# Reshaping a minibinder against a staphylococcal azoreductase

A proline sits in a short loop near the C terminus of our target, the FMN-dependent NADPH-azoreductase of Staphylococcus aureus, offering its nonpolar ring to a 93-residue helical minibinder.

Target sequence: MKGLIIIGSAQVNSHTSALARYLTEHFKTHDIEAEIFDLAEKPLNQLDFSGTTPSIDEIKQNMKDLKEKAMAADFLILGTPNYHGSYSGILKNALDHLNMDYFKMKPVGLIGNSGGIVSSEPLSHLRVIVRSLLGIAVPTQIATHDSDFAKNEDGSYYLNDSEFQLRARLFVDQIVSFVNNSPYEHLK

Starting binder: SLDMEKIQQLLAEVEAFGRENGMTDEDIAELKQALDQIMDAYKEQGADDWMMVMYALFEVNYYSKKADFSEEAREELQQILDEYVQAVISEYQ

Predicted complex (target, then binder):
């Protein structure tokens, strides 16, 4: 079993990426690899059906890599900061490059982080998109706030384990259960 | 269209199937409780009915793997579930 975590923060080393790293450690306790695809580190072109946007080989490769990894993944996780009460444009652009082939009947976990008032609204907005792609957004989700993190001496963020250990376990366990109990695989 | 009537229809078919194939009243009650918890979690969000049908299908499949069904019974249950999975898929085609 293999997962892909797509992070739509506008900056590298975001709180959302620290939440993603925290979750990868919990997947490891199930012998599951969950790979992080951070769109701040691996940017994409804006979607352009007219084909007029210049592109360099690195950016073209980022899209090929995202598509390959999303297709191969048994589950997806979408991570977004709270930008104006919703998901980021960066994450939405990545999703606009994808289609139902990458999401169809695939379990999808949702995670997010707010710098202001904690809100699950960005994740509720993502649920509409995942449904439109025929993905199965699992009921459990994680929404954090900047204050839920501390800094290591090197300046990297880490999540308060005592407050999130149970929530992360429940989130991971539900995704694994949805992967293992999909009714769709019986149609083959 | 998928709706709460479809969820009740699914539950009725699965309950009848389970009783015929050795599921106890306790097993069926556990399944119904799990489904109620999922539906309650989504009521406040105004989640659409096809999503609730999909969650019900995942839970039914989970409990069916725990049950000691014969190969013939598992095949029959799979045919029941396939009808609802196809209804969900066709909503977007």

All structures and binding effects here are computed rather than measured. Each variant is built on and compared with the baseline, the best design so far. Residues numbered above 100 are the target's; the others mentioned are the binder's.

## 1. p.Asn61Tyr

Asn61, on helix 3, hydrogen-bonds to the backbone of the target's Asn181 and Ser182. Per the model, p.Asn61Tyr lowers affinity. The ring lies against both residues and Pro183 but makes neither bond, apparently a poor trade.

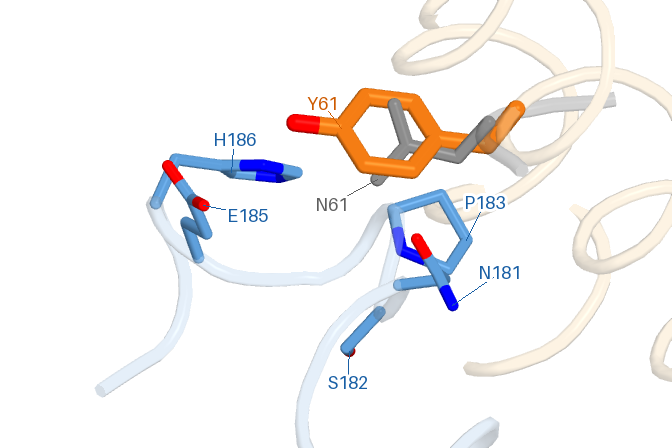
The p.Asn61Tyr change, old side chain gray and new orange, with target residues including Asn181, Ser182 and Pro183 in blue. Here and below, any dashes link polar atoms that lie close in one sampled model; a bond that most other predictions lack is treated as absent in the text.

## 2. p.Met39Arg + p.Met51Asp

Met39 on helix 2 makes no lasting target contact, while Met51 on helix 3 rests on Ile136. Given this pair, the model would expect essentially unaltered binding. Asp51 only grazes Arg127, Arg131 and Ala137. The binder shifts, and new hydrogen bonds from Tyr42 to the backbone of Pro139 and Thr140 may offset lost helix 3 packing.

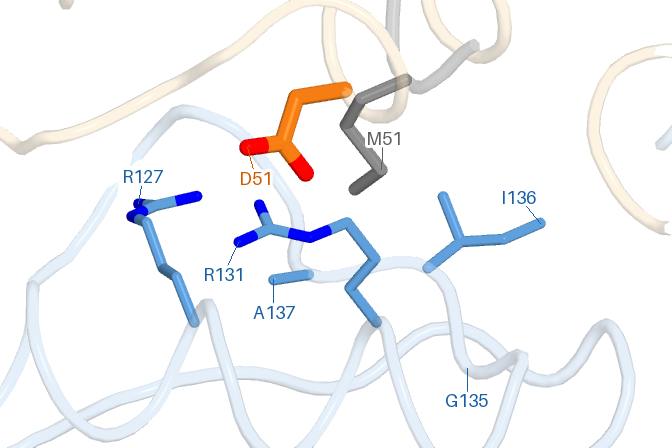
The p.Met51Asp change beside target Arg127, Arg131, Ile136 and Ala137.

## 3. p.Met4Glu + p.Leu57Ala

Met4 on helix 1 is outside the interface; Leu57 on helix 3 leans on Pro183. The resulting complex is predicted to be about as tight as the baseline's. Alanine still reaches Pro183, and the binder's Leu81 joins it, perhaps compensating for the lost bulk.

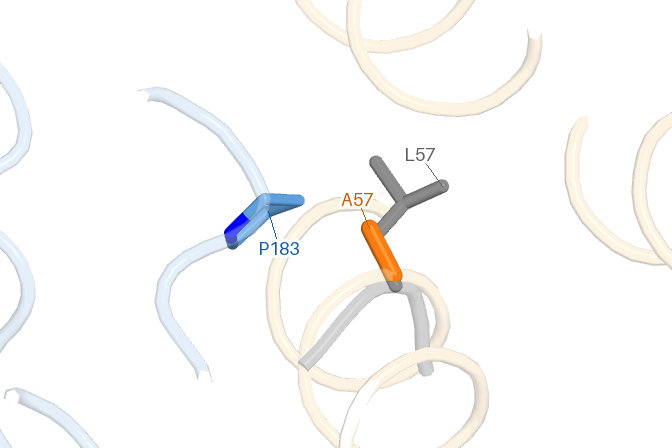
The p.Leu57Ala change next to target Pro183.

## 4. p.Trp50Phe + p.Tyr62Val

On helix 3, Trp50 lies against Arg131 and Ile136, and Tyr62 against Asn181. Computed for these two changes: about the same binding. Phe50 keeps Arg131 and swaps Ile136 for Leu134, while Val62 still meets Asn181, so smaller nonpolar groups seem adequate.

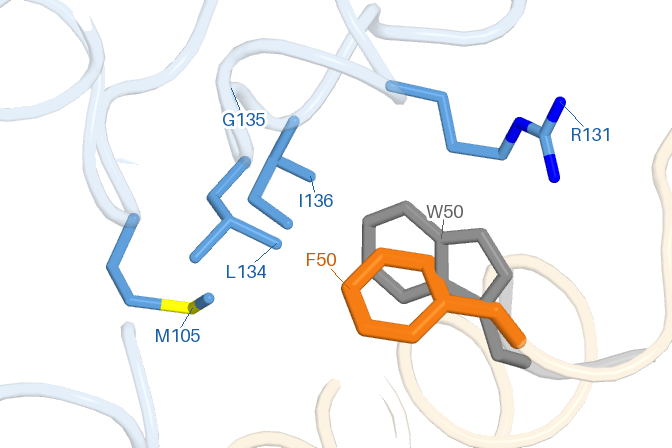
The p.Trp50Phe change among target Arg131, Leu134 and Ile136.

## 5. p.Glu5Ala + p.Tyr62Val + p.Val85Ala

Glu5 on helix 1 has no target partner, Tyr62 touches Asn181, and Val85 on helix 4 touches Pro183. After these changes, the binder is predicted to bind tighter and becomes the baseline. Val62 keeps Asn181, Ala85 just brushes Leu187, and Met54 gains packing and a backbone hydrogen bond with Tyr184. Smaller side chains may let that target loop settle differently, but variant 4 gains the same Met54 contacts without benefit, so the cause remains open.

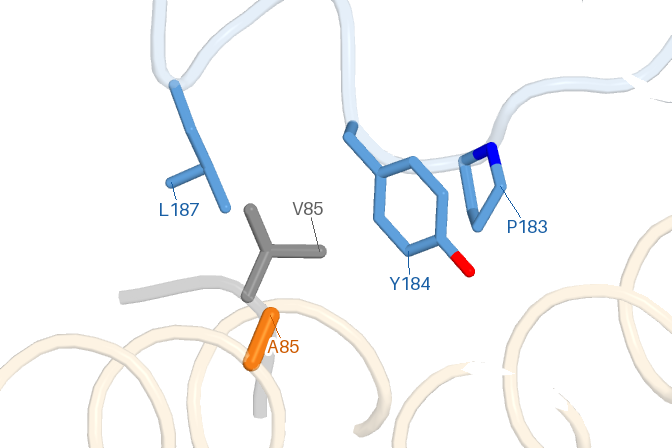
The p.Val85Ala change with target Pro183, Tyr184 and Leu187.

## 6. p.Leu57Ala

Leu57 now only skims Pro183 and Tyr184. Per the model, p.Leu57Ala lowers affinity. Alanine meets Pro183, but that proline loses its contact with Asn61 and its backbone hydrogen bond from Gln78. Since variant 3 tolerates the same change, its cost seems to depend on the surrounding residues.

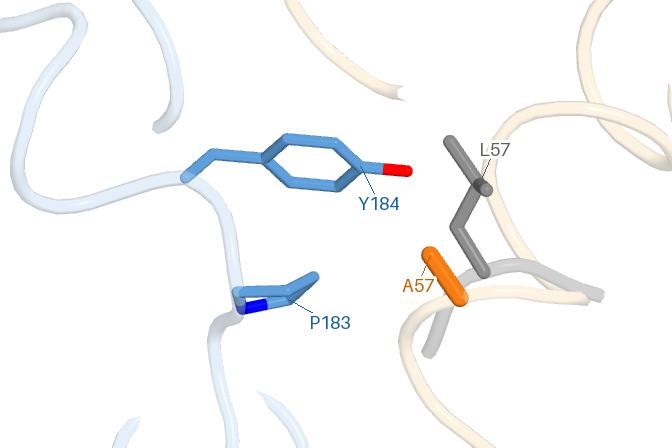
The p.Leu57Ala change beside target Pro183 and Tyr184.

## 7. p.Asp3Ser + p.Glu59Leu

Neither Asp3 on helix 1 nor Glu59 on helix 3 holds a target contact. Given both changes, the model would expect greatly improved binding, and this becomes the baseline. The replacements make no lasting contact either, yet Trp50 gains Leu134, and Met54 regains Met105 and Ile136. Removing two negative charges or steadying helix 3 with leucine might help indirectly; the two contributions cannot be separated.

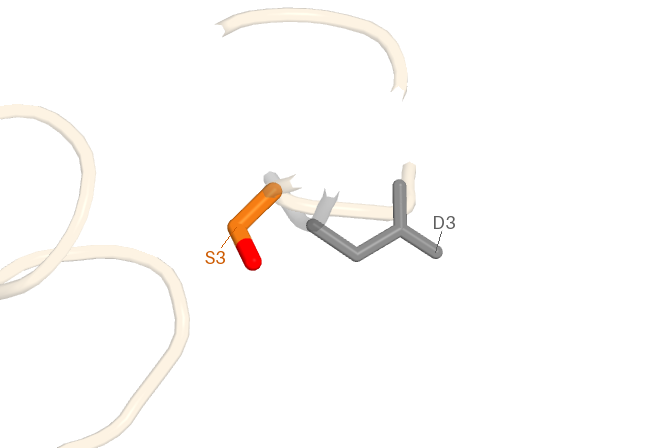
The p.Asp3Ser change, with no target residue near enough to draw.

## 8. p.Gln45Asn + p.Val62Ala + p.Tyr92Phe

Gln45 on helix 2 hydrogen-bonds through its backbone to Ser124, Val62 touches Asn181, and Tyr92 on helix 4 lies against Arg131. The modelled complex is far looser than the baseline's. Asn45 leaves the target, although Ala62 keeps Asn181 and Phe92 meets Arg131 and Leu134. Trp50 and Met54 both lose packing, which may contribute, but no single change can be blamed.

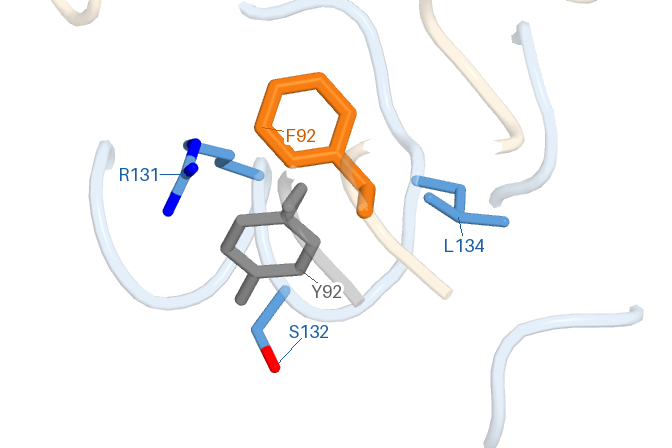
The p.Tyr92Phe change near target Arg131, Ser132 and Leu134.

## 9. p.Met51Trp + p.Asn61Gln + p.Tyr92Thr

Met51 rests on Ile136, Asn61 bonds to the Asn181 backbone and touches Pro183, and Tyr92 meets Arg131. Computed for this trio: essentially unaltered binding. Trp51 spreads from Arg127 to Ala137, while Gln61 loses the hydrogen bond and Thr92 scarcely reaches Leu134. Gains and losses may cancel.

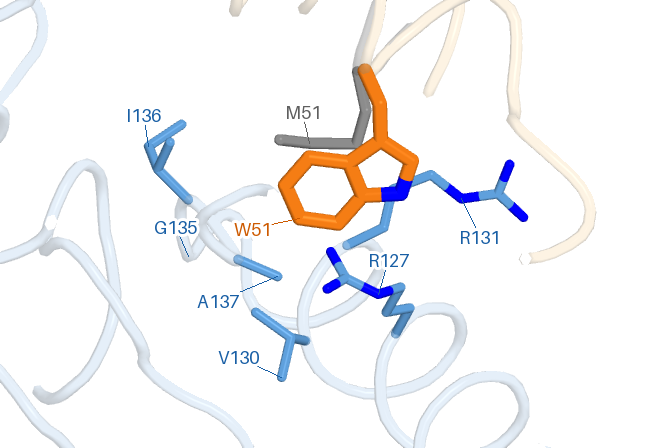
The p.Met51Trp change facing target Arg127, Val130, Arg131 and Gly135 through Ala137.

## 10. p.Gln45Thr + p.Asn61Thr

Gln45 and Asn61 make hydrogen bonds with Ser124 and Asn181, respectively. After both become threonine, the binder is expected to bind more loosely. Thr45 disengages, and Thr61 touches Asn181 without bonding. A short, beta-branched side chain plausibly fits one or both helical positions poorly.

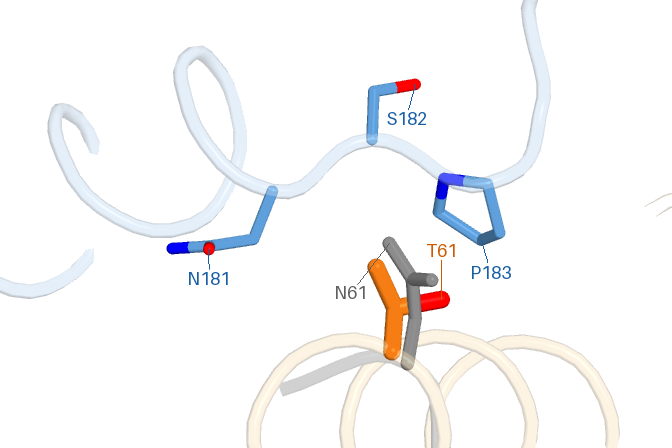
The p.Asn61Thr change alongside target Asn181, Ser182 and Pro183.

## 11. p.Gln45Glu

Gln45 holds Ser124 through its backbone, and glutamate offers a similar shape with a charge. Per the model, p.Gln45Glu probably lowers affinity, though this call is uncertain. Glu45 keeps that bond and adds one to Gln141, so the contacts don't explain a loss.

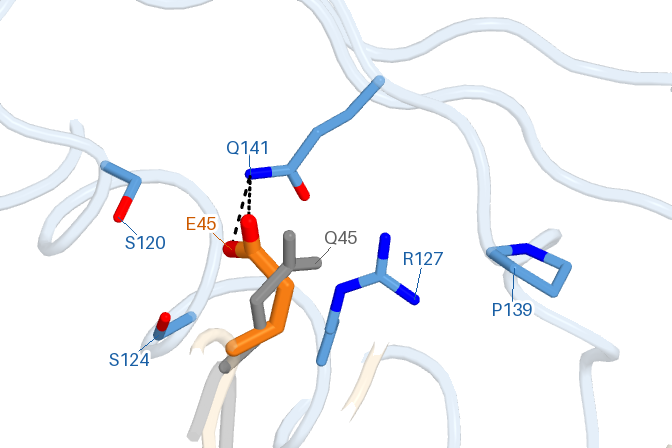
The p.Gln45Glu change among target Ser124, Arg127 and Gln141.

## 12. p.Trp50Phe + p.Phe58Tyr

Trp50 contacts Arg131 and Leu134, while Phe58, midway along helix 3, nestles against Ser177, Phe178 and Asn181. Given these swaps, the model would expect much the same binding. Both rings keep their partners, which probably matters more than the hydrogen bond Tyr58 adds to Ser177.

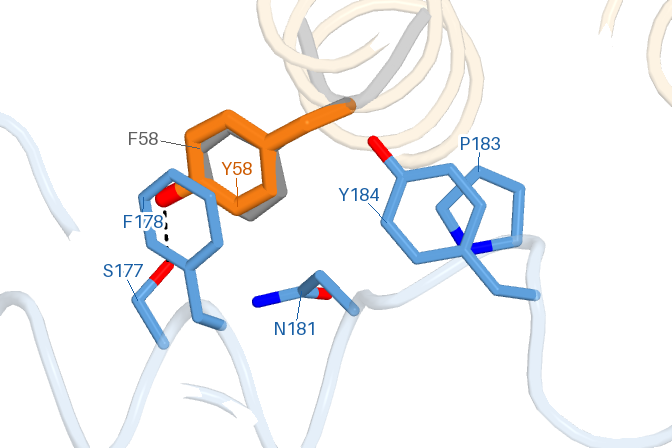
The p.Phe58Tyr change with target Ser177, Phe178 and Asn181.

## 13. p.Gln78Tyr

Gln78 on helix 4 bonds to the Pro183 backbone and lies against His186. With tyrosine there, the complex is predicted to be looser than the baseline's. Tyr78 finds no stable partner, and the Asp82 bond to His186 and Lys65 bond to Asn180 also disappear. The glutamine may anchor a wider polar network.

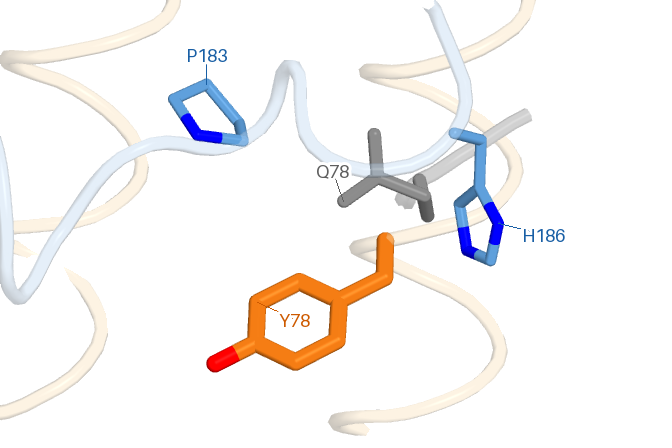
The p.Gln78Tyr change near target Pro183 and His186.

## 14. p.Gln45Asn

Gln45, backbone-bonded to Ser124, is shortened by one methylene. Computed for p.Gln45Asn alone: weaker binding. Asn45 keeps Ser124 and adds bonds to Gln141 and the Pro139 backbone, but Met54 loses Met105 and Ile136, and Leu57 loses Tyr184. The local gains seem to cost nonpolar packing elsewhere.

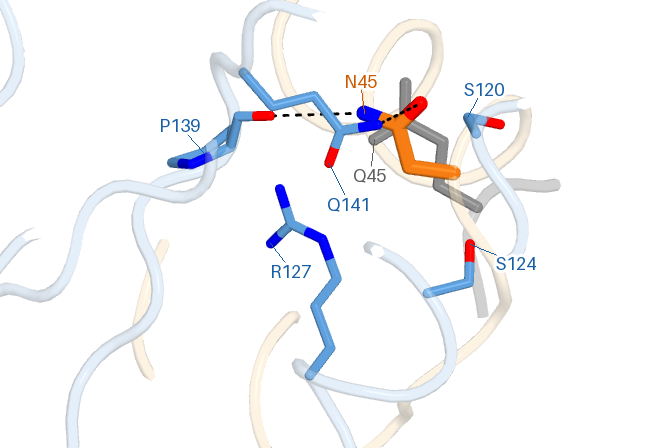
The p.Gln45Asn change beside target Ser124, Pro139 and Gln141.

## 15. p.Gln45Asn + p.Leu57Pro

In the baseline, Gln45 bonds to Ser124 and Leu57 rests on Tyr184. After this pair, the binder is predicted to bind far more loosely. Asn45 hardly reaches Ser124; Pro57 touches Pro183 and Tyr184, but Met51 and Met54 lose Ile136. Proline lacks a backbone amide hydrogen and probably distorts helix 3, compounding the asparagine's cost.

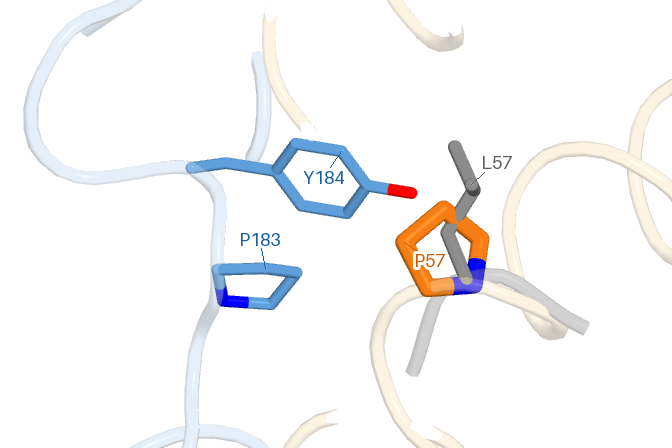
The p.Leu57Pro change next to target Pro183 and Tyr184.

## 16. p.Met54Ala

Met54 on helix 3 spans Met105, Ile136 and Tyr184, and its backbone bonds to that tyrosine. Per the model, p.Met54Ala sharply lowers affinity. The binder can no longer be placed reliably, so there are no new contacts to read. Presumably a methyl group cannot fill the hydrophobic space between these target loops.

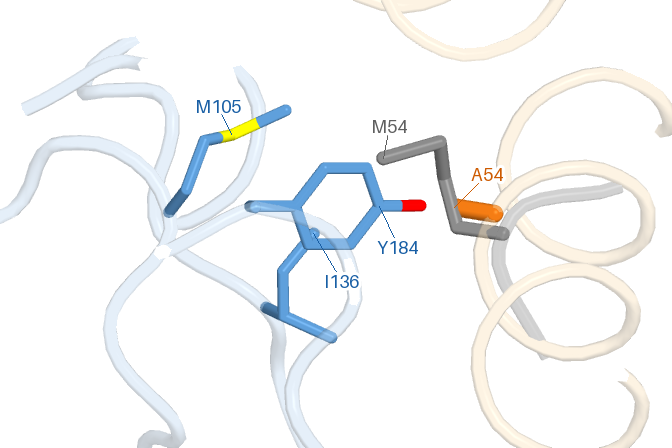
The p.Met54Ala change with target Met105, Ile136 and Tyr184.

## 17. p.Met51Ser

Met51 lies against Ile136. Given p.Met51Ser, the model would expect improved binding, and this becomes the baseline. Ser51 hydrogen-bonds to the Ala137 backbone, Tyr42 replaces Tyr55 as another partner of that backbone, and Asp48 moves its salt bridge from Arg131 to Arg127. A small hydroxyl seems well suited to this accessible stretch of main chain.

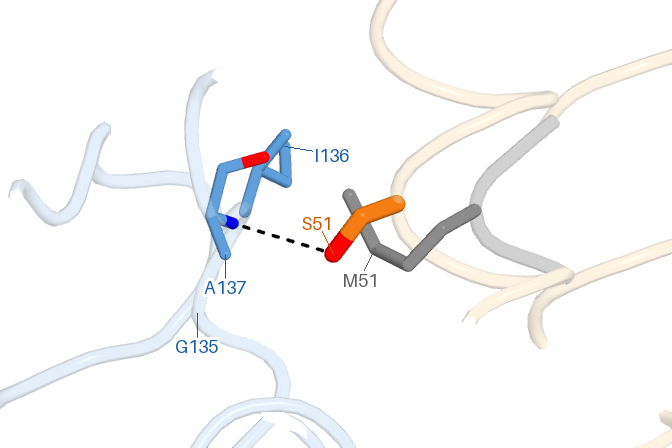
The p.Met51Ser change beside target Gly135, Ile136 and Ala137.

## 18. p.Gln45Glu

Gln45 now bonds to Ser124, Arg127 and the Pro139 backbone, and touches Gln141. With glutamate, the modelled complex is about as tight as the baseline's. Glu45 bonds through its backbone to Gln141 and forms a salt bridge with Arg167, apparently an even exchange, and glutamine stays.

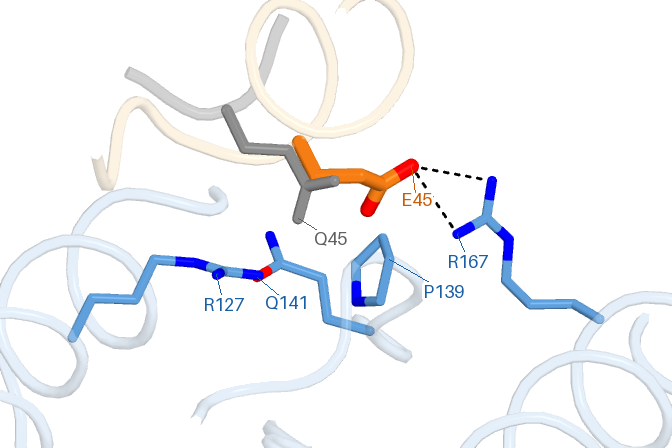
The p.Gln45Glu change, with the old binder laid onto the new pose, near target Arg127, Pro139, Gln141 and Arg167.

## What this target wants

The best design is variant 17, predicted to bind far better than the start. It carries p.Asp3Ser + p.Glu5Ala + p.Met51Ser + p.Glu59Leu + p.Tyr62Val + p.Val85Ala.

Final binder: SLSMAKIQQLLAEVEAFGRENGMTDEDIAELKQALDQIMDAYKEQGADDWSMVMYALFLVNVYSKKADFSEEAREELQQILDEYAQAVISEYQ

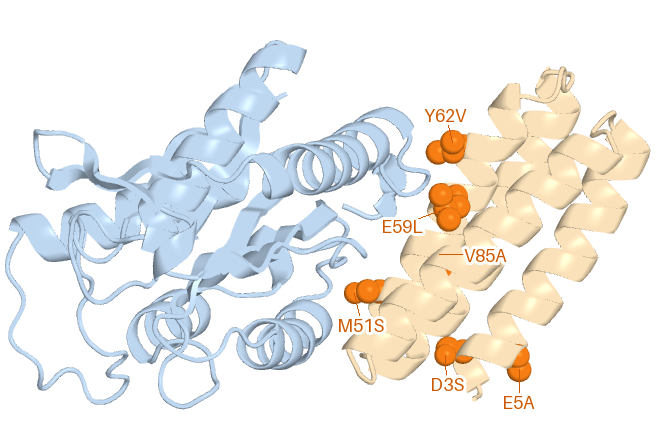
The final complex, target pale blue and binder pale orange, with side chains that differ from the start as orange spheres.

The predictions favor a nonpolar face on helix 3: a long Met54 bridging the target's Met105, Ile136 and Tyr184, aromatic rings at 50 and 58, and leucine at 57. Around it they favor polar side chains that reach target backbone, namely Ser51 to Ala137, Asn61 to Asn181, Gln78 to Pro183 and Gln45 to Pro139. Smaller residues at 62 and 85 and fewer acids outside the interface also fare well, though the evidence comes only from combined changes.

They argue against truncating Met54, putting proline in helix 3, shortening Gln45, or replacing the amides at 61 and 78 with tyrosine. Extra hydrogen bonds seem worth having only when the packing around Met54 survives.